# Mutating a minibinder against an Actinoplanes GrpB family protein

The target was a GrpB family protein from Actinoplanes.

Target sequence: MSTPIVVDHDPQWQQGAAALTGEIAALLGPAALRVEHIGSTSIPGMAAKPIYDLQLSVADLNTAAAAFDGPLTTLGFTRMPYQHDHVPAGSDDPQSLWVKRYWNRRTPGLPPVNLHCRLAGSPNERLALLFRDWFRAHPRAVPAYARFKQSLAAEIPDVDVYTDLKDPVVDLVVTVAEEWAAVTGWKP

Starting binder: DDDDDEDLFEEFDELFDDRLRRPFEAFLKKLDESFERLRERRGDDDDDEEDIERLYVRYLRLVLKLIKEVLLEDDEVEEDELLEEDDR

This is the structural model for those sequences.
């Protein structure tokens, strides 16, 4: 079982992810409706594991996965078996609204990447963008969340347990972010 | 040890008004499910149950601190951190 390793935010993450999202968009063509840098490495000042989270937005998951497997393999990506995101605590959504396709890249010598393919307009696409944009708009909250993750990891050296205990907190933060979105008119 | 669960829940109640109550109840339900899975993995040792209870209290204190910092003014406590991405 691996121990989570979190490092200070690296400003080069922005440039590296921008280059990679551009490369993926060019490779996959117009069926890739959006390719976005998401997650902790997309938030200025956020300490994180040095792994890019990227979101690929598509009109149809089955068609996109079939079309994208070959091209993504040329960049070193491997399709993984996960087919849905966790449904947030308190949501009555059926799991079928939270479906995804997922690739990762773990090529030695290259930055590791998690690539999440989600339906454009879906709640999981929205959640990822909202989480990123909320923290970008609230830079004083960034150290608080980073301290929480660090403190939790110090108590829980098992990464699976750590992840399981982090998820309900993410859901709670998203509740705050949704209220902010309603007040400010934020859109994905 | 300072594991006063009742005081912690009272602090949570004071922080949340009616519009946040349902999200907090959902959070607690997910938390309890997560800790039940943890108990299943550790088995039924009495030392394990004491350790799990201590972890539960410390976890709630971490969450309370985060919520206060996210919901309150920017002049709260701070310090340097390093930790995990959120793709899992």
């Amino acid at each position: 079982m691996s121990t989570p390793i979190v490092v200070d935010h690296d400003p080069q993450w922005q440039q590296g992810a921008a280059a990679l999202t551009g490369e993926i968009a060019a490779l996959l063509g117009p069926a890739a409706l959006r390719v976005e840098h998401i997650g902790s490495t997309s938030i200025p000042g956020m300490a994180a594991k040095p792994i890019y989270d990227l979101q690929l937005s598509v009109a149809d998951l089955n068609t996109a996965a079939a079309a994208f497997d070959g091209p993504l393999t040329t960049l070193g990506f491997t399709r993984m078996p996960y087919q849905h995101d966790h449904v947030p605590a308190g949501s009555d959504d059926p799991q079928s609204l939270w479906v995804k396709r997922y690739w990762n890249r773990r090529t030695p010598g290259l930055p590791p990447v998690n690539l999440h393919c989600r339906l454009a307009g879906s709640p999981n696409e929205r959640l990822a963008l909202l989480f990123r944009d909320w923290f970008r708009a609230h830079p004083r909250a960034v150290p608080a969340y980073a301290r929480f993750k660090q403190s939790l990891a110090a108590e829980i050296p098992d990464v699976d347990v750590y992840t399981d205990l982090k998820d309900p907190v993410v859901d709670l933060v998203v509740t705050v972010a949704e209220e902010w979105a309603a007040v400010t008119g934020w859109k994905p | 040890d300072d594991d006063d669960d009742e005081d912690l829940f009272e602090e949570f109640d004071e922080l949340f008004d009616d519009r946040l109550r349902r999200p907090f109840e959902a959070f607690l339900k997910k938390l309890d499910e997560s800790f039940e899975r943890l108990r299943e993995r550790r088995g039924d040792d009495d030392d394990d149950e004491e350790d799990i209870e201590r972890l539960y209290v410390r976890y709630l204190r971490l969450v309370l601190k985060l919520i206060k910092e996210v919901l309150l003014e920017d002049d709260e406590v701070e310090e340097d951190e390093l930790l995990e991405e959120d793709d899992r």

All structures and binding outcomes described here were computed predictions rather than measurements.

## 1. p.Asp86Glu

The p.Asp86Glu mutation was predicted to be binding-neutral. Position 86 lay in the binder's acidic C-terminal tail, where neither residue made lasting contact with the target. The binder settled into a different pose, but the starting sequence remained the template.

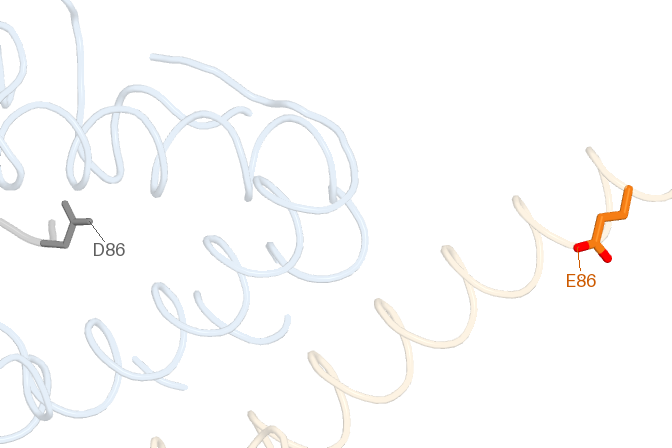
The p.Asp86Glu site, with the old binder laid onto the new pose, the old side chain gray and the new one orange; target residues, blue in close-ups, are too distant to appear. In every panel, a dashed line is a polar contact in that particular model; the text follows the consensus of the predictions, so the two can differ.

## 2. p.Asp74Glu

Following p.Asp74Glu, the binder was expected to bind about as tightly as the template. Asp74, in helix 3, had no stable partner, whereas the longer glutamate hydrogen-bonded to the target's Trp134 and His138 in a shifted pose. Exposed hydrogen bonds compete with water, which may explain why these added so little. The mutation was not kept.

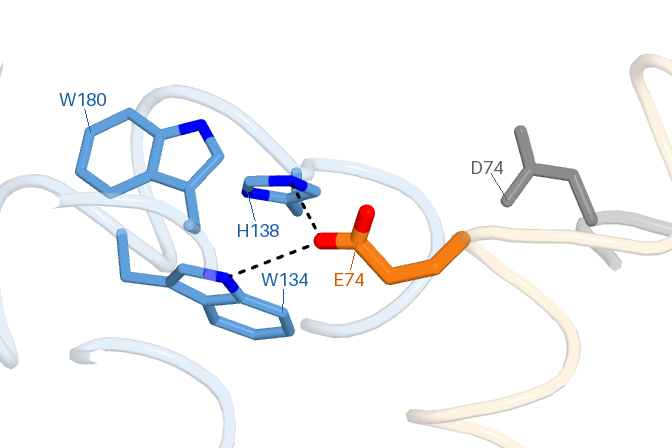
The p.Asp74Glu site beside target Trp134, His138 and Trp180, with the old binder laid onto the new pose.

## 3. p.Leu38Val and p.Asp80Phe

Modelled with the target, the p.Leu38Val and p.Asp80Phe variant seemed no different as a binder. Leu38, in helix 2, had rested against target Val161, which the shorter valine only grazed. Loop position 80 stayed clear of the target with either side chain.

As the pose moved, binder Val70 reached target Val176 and binder Glu73 met target His138 and the Arg140 backbone. The salt bridge from binder Glu69 to target Arg147 broke. These gains and losses may have cancelled, and the template stood.

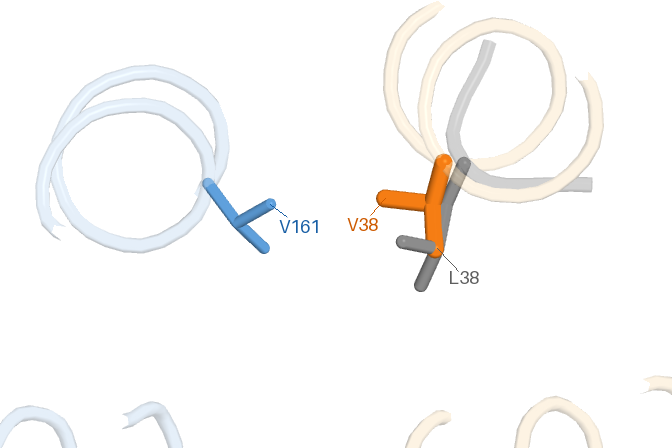
The p.Leu38Val site beside target Val161.

## 4. p.Ser34Arg and p.Glu85Gln

The p.Ser34Arg and p.Glu85Gln variant showed essentially unchanged predicted binding. Ser34, in helix 2, had hydrogen-bonded to the backbone of target Asp164. Arginine preserved that bond, lay against Asp164 and formed a salt bridge to target Asp167. Tail position 85 had no partner before or after.

The pose shifted, and binder Arg19 came to lie against target Glu179. Although arginine complemented the acidic patch, the pair offered no net advantage and was dropped.

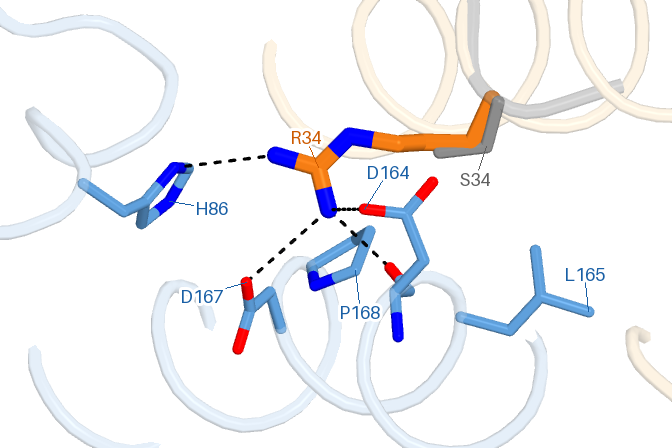
The p.Ser34Arg site with target His86, Asp164, Leu165, Asp167 and Pro168.

## 5. p.Glu85Leu

Incorporating p.Glu85Leu did not appreciably alter predicted affinity. Leucine, like glutamate, found no lasting partner for this part of the tail, so its hydrophobicity presumably went unused. The pose again moved, bringing binder Arg19 against target Glu179, and the template stayed the same.

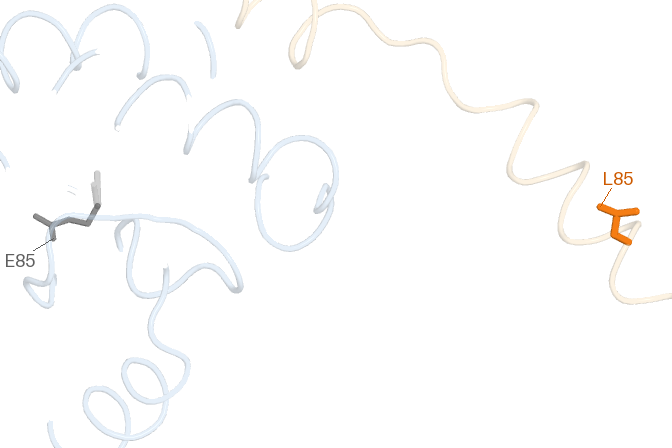
The p.Glu85Leu site, with the old binder laid onto the new pose and no target residue near enough to draw.

## 6. p.Arg19Lys and p.Pro23Gln

Together, p.Arg19Lys and p.Pro23Gln were a predicted gain for binding. Both lay early in helix 2. Arg19 had formed a salt bridge with target Glu179, while lysine instead lay against target Thr175. Gln23 retained the proline's contact with Thr175 and added a hydrogen bond to the backbone of Ala89, in a target loop.

In the new pose, binder Leu20 settled onto target Thr175 and Val176. This came despite the loss of the bridge between binder Glu69 and target Arg147, and despite binder Asp17 approaching the like-charged Glu179. Replacing proline may have allowed a more regular helix, but neither mutation was tested alone. Both entered the template.

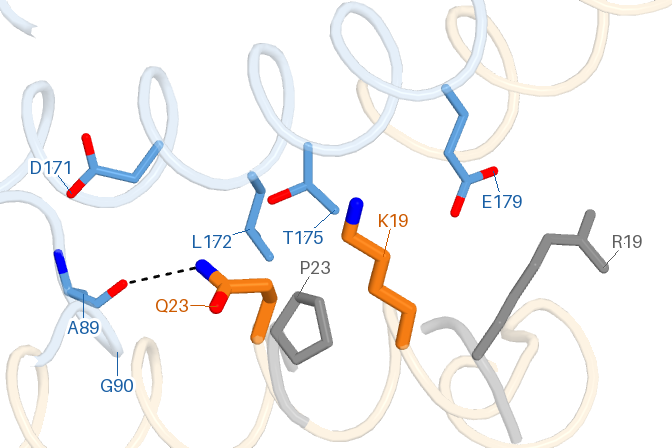
The p.Arg19Lys and p.Pro23Gln sites with target Ala89, Gly90, Asp171, Leu172, Thr175 and Glu179.

## 7. p.Leu20Val

After p.Leu20Val, the binder was expected to hold the target less tightly. Leu20 had extended from helix 2 to cover target Thr175 and Val176, but valine only brushed Thr175. It was probably too short for this patch, and its β-branching is also less favorable in a helix. The template kept leucine.

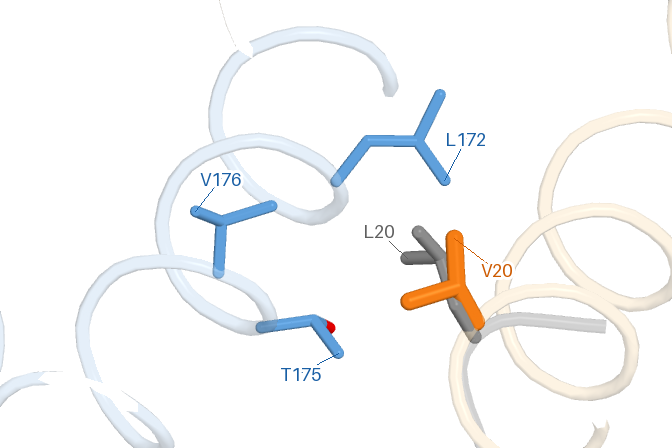
The p.Leu20Val site with target Leu172, Thr175 and Val176.

## 8. p.Ser34Arg

The p.Ser34Arg variant, modelled on the updated template, appeared to be a weaker binder. Here Ser34 had made only glancing contact with target Asp164 and Leu165. Arginine lay against both, reached target Pro168 and hydrogen-bonded to the Asp164 backbone. Binder Glu69 also regained its bridge to target Arg147.

Further along helix 2, however, Lys19 and Leu20 lost target Thr175, and Leu20 also lost Val176. Accommodating arginine may have cost this packing. That would fit the neutral result in design 4, whose template had no such packing to lose. The mutation was discarded.

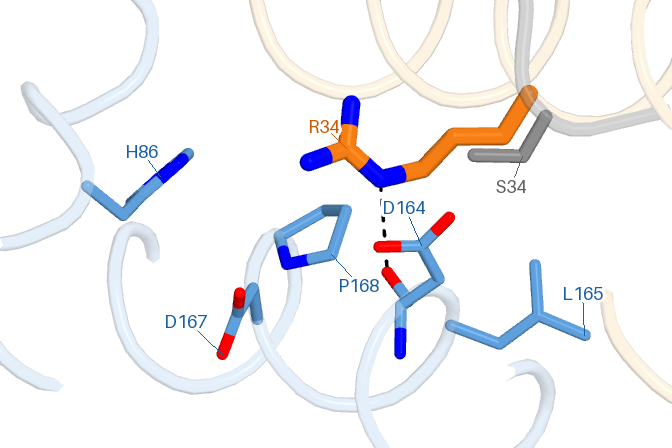
The p.Ser34Arg site with target His86, Asp164, Leu165, Asp167 and Pro168.

## 9. p.Phe24Glu and p.Val77Ile

The p.Phe24Glu and p.Val77Ile variant showed poorer predicted binding. Phe24, in helix 2, had leaned on target Leu172, and glutamate gave up that contact. Position 77, in helix 3, had no consistent partner as either residue.

Binder Phe16 moved onto Leu172 and binder Val63 onto target Val169, but binder Phe27 lost Val169 and Lys19 left Thr175. A charge beside this hydrophobic surface was the likelier cause, although the mutations were not separated. Neither was kept.

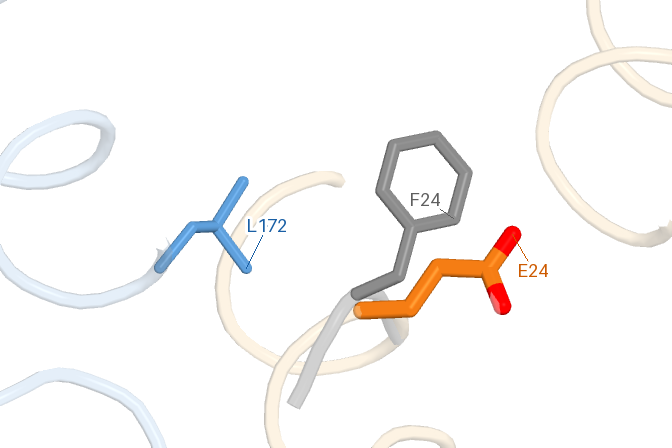
The p.Phe24Glu site beside target Leu172.

## 10. p.Arg37Lys

Introducing p.Arg37Lys left predicted affinity about the same. Arg37, in helix 2, had formed a salt bridge with target Asp164 that lysine did not maintain, while binder Gln23 gained contact with target Leu172. Either the bridge was worth little or the new packing offset it. Arginine stayed in the template.

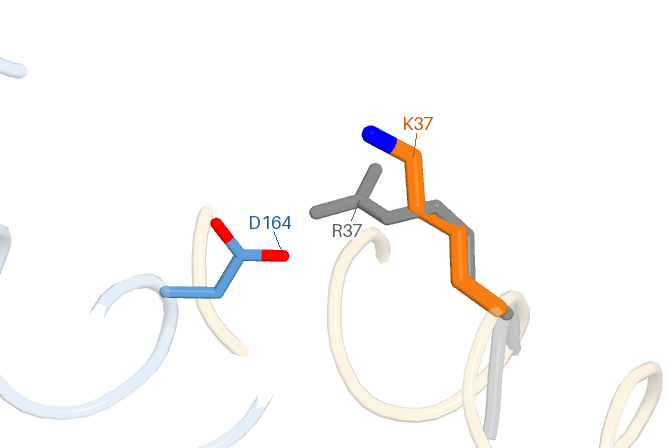
The p.Arg37Lys site beside target Asp164.

## 11. p.Val70Lys

The p.Val70Lys mutation was a large loss for predicted binding. Val70, in helix 3, had nestled against target Trp134 and Val176, and lysine retained only Val176. Binder Lys19 and Leu20 also came away from target Thr175, although the bridge from binder Glu69 to target Arg147 returned.

A long, charged side chain probably could not replace a compact hydrophobic one in this nonpolar site, where it would have to shed water without a countercharge. The template kept valine.

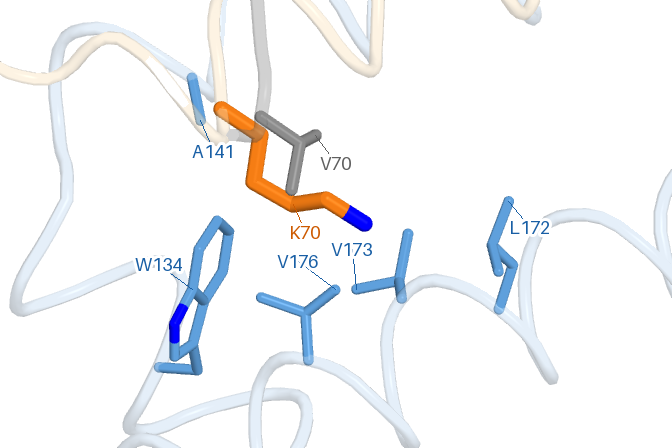
The p.Val70Lys site with target Trp134, Ala141, Leu172, Val173 and Val176.

## 12. p.Ser34Val

With p.Ser34Val, the binder was predicted to bind more tightly. Where serine had only skimmed target Asp164 and Leu165, valine sat firmly against both, and binder Gln23 picked up target Leu172.

Unlike arginine in design 8, valine left the contacts of Lys19 and Leu20 intact. A compact nonpolar group apparently filled the space without disturbing the rest of helix 2. This design became the template.

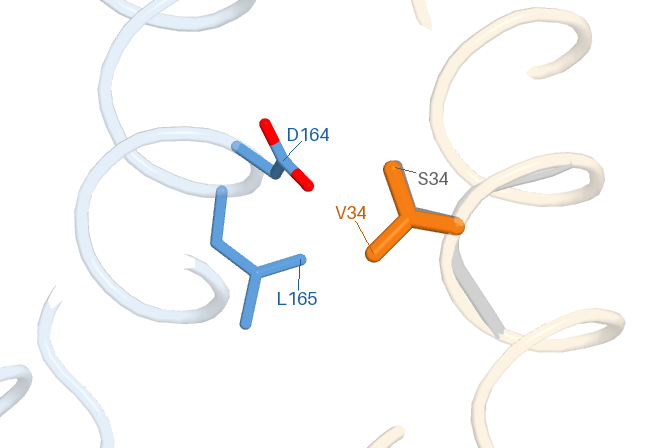
The p.Ser34Val site with target Asp164 and Leu165.

## 13. p.Asp3Gly and p.Phe27Leu

In the modelled complex, the p.Asp3Gly and p.Phe27Leu variant seemed a weaker binder. Position 3, in helix 1, stayed away from the target throughout. In helix 2, Leu27 preserved the phenylalanine's contacts with target Pro168 and Val169 and added Leu172.

Elsewhere, binder Leu20 lost target Thr175 and Val176, and binder Glu73 lost target His138, while Glu69 again paired with target Arg147. The aromatic ring may have helped to seat the helices, though an effect of glycine on helix 1 could not be excluded. Both mutations were dropped.

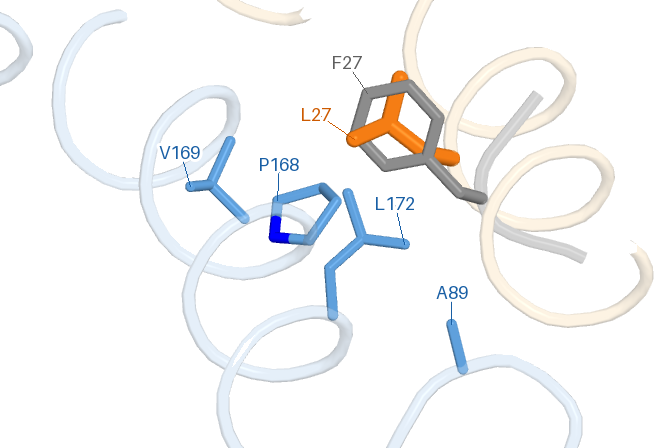
The p.Phe27Leu site with target Ala89, Pro168, Val169 and Leu172.

## 14. p.Leu20Val and p.Leu66Ala

The p.Leu20Val and p.Leu66Ala variant showed much poorer predicted binding. Val20 again lost target Val176 and scarcely reached Thr175. Leu66, in helix 3, had spanned target Ala144, Tyr145 and Phe148, but alanine touched only Phe148.

Binder Tyr59 also lost Phe148, Glu69 lost Ala144, and Lys19 lost Thr175. The drop exceeded that for p.Leu20Val alone on the earlier template, suggesting that a cavity at position 66 added to the damage. The template was unchanged.

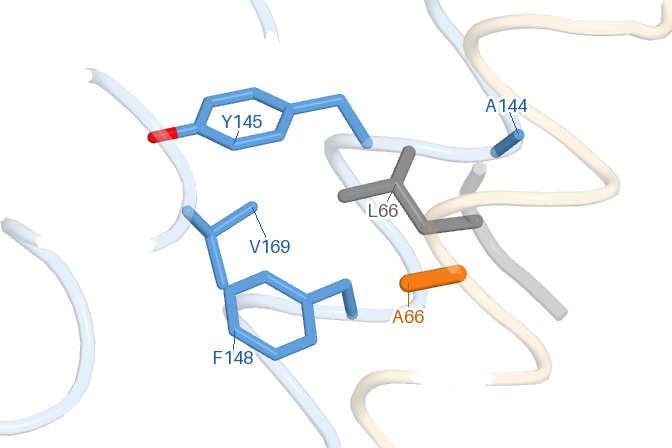
The p.Leu66Ala site with target Ala144, Tyr145, Phe148 and Val169.

## 15. p.Phe16Met and p.Leu20Val

Incorporating p.Phe16Met and p.Leu20Val sharply reduced predicted affinity. Position 16, in the loop before helix 2, had no lasting target contact as either residue. Val20 now lost target Thr175 and Val176 altogether. Binder Lys19, Gln23 and Glu73 parted from target Thr175, Leu172 and His138, respectively, while Glu69 recovered its bridge to target Arg147.

Direct contacts did not explain why position 16 should matter, though phenylalanine may have supported the binder's own fold. Neither mutation was kept.

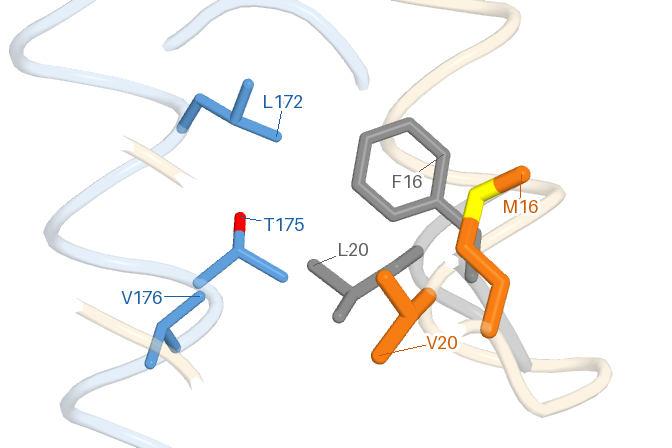
The p.Phe16Met and p.Leu20Val sites with target Leu172, Thr175 and Val176.

## The final design

The best binder was design 12, carrying p.Arg19Lys, p.Pro23Gln and p.Ser34Val. It was predicted to bind far better than the starting sequence, and its interface was modelled with confidence.

Final binder: DDDDDEDLFEEFDELFDDKLRRQFEAFLKKLDEVFERLRERRGDDDDDEEDIERLYVRYLRLVLKLIKEVLLEDDEVEEDELLEEDDR

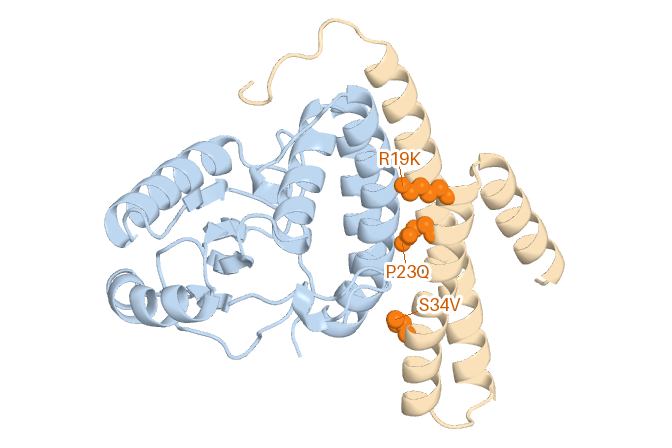
The final complex, with the target pale blue, the binder pale orange and the side chains that differ from the start as orange spheres.

## What this target wants from a binder

The predictions favored well-fitted hydrophobic side chains along binder helices 2 and 3. The clearest preferences were for leucine at 20, against target Thr175 and Val176, and valine at 34, against Asp164 and Leu165. Position 70 likewise favored valine over lysine, against Trp134 and Val176.

Paired mutations gave less direct support for keeping binder Phe16, Phe24, Phe27 over target Pro168 and Val169, and Leu66 over target Ala144, Tyr145 and Phe148. Binder Lys19 and Gln23 were favored together, lying against target Thr175 with glutamine also bonding to the Ala89 backbone. Binder Phe35, Tyr59, Leu62, Ile67 and Leu71 completed much of the modelled hydrophobic face but were never varied.

Extra polar contacts were a poor guide to predicted affinity. Glutamate at 74 added hydrogen bonds without benefit, the Arg37 salt bridge seemed dispensable, and the Glu69 bridge repeatedly appeared in weaker designs. Changes to the tail made little difference. The predictions argued against shortening the interface leucines at 20 and 66, placing charges at 24 or 70, and putting arginine at 34 where it accompanied the loss of Leu20's packing.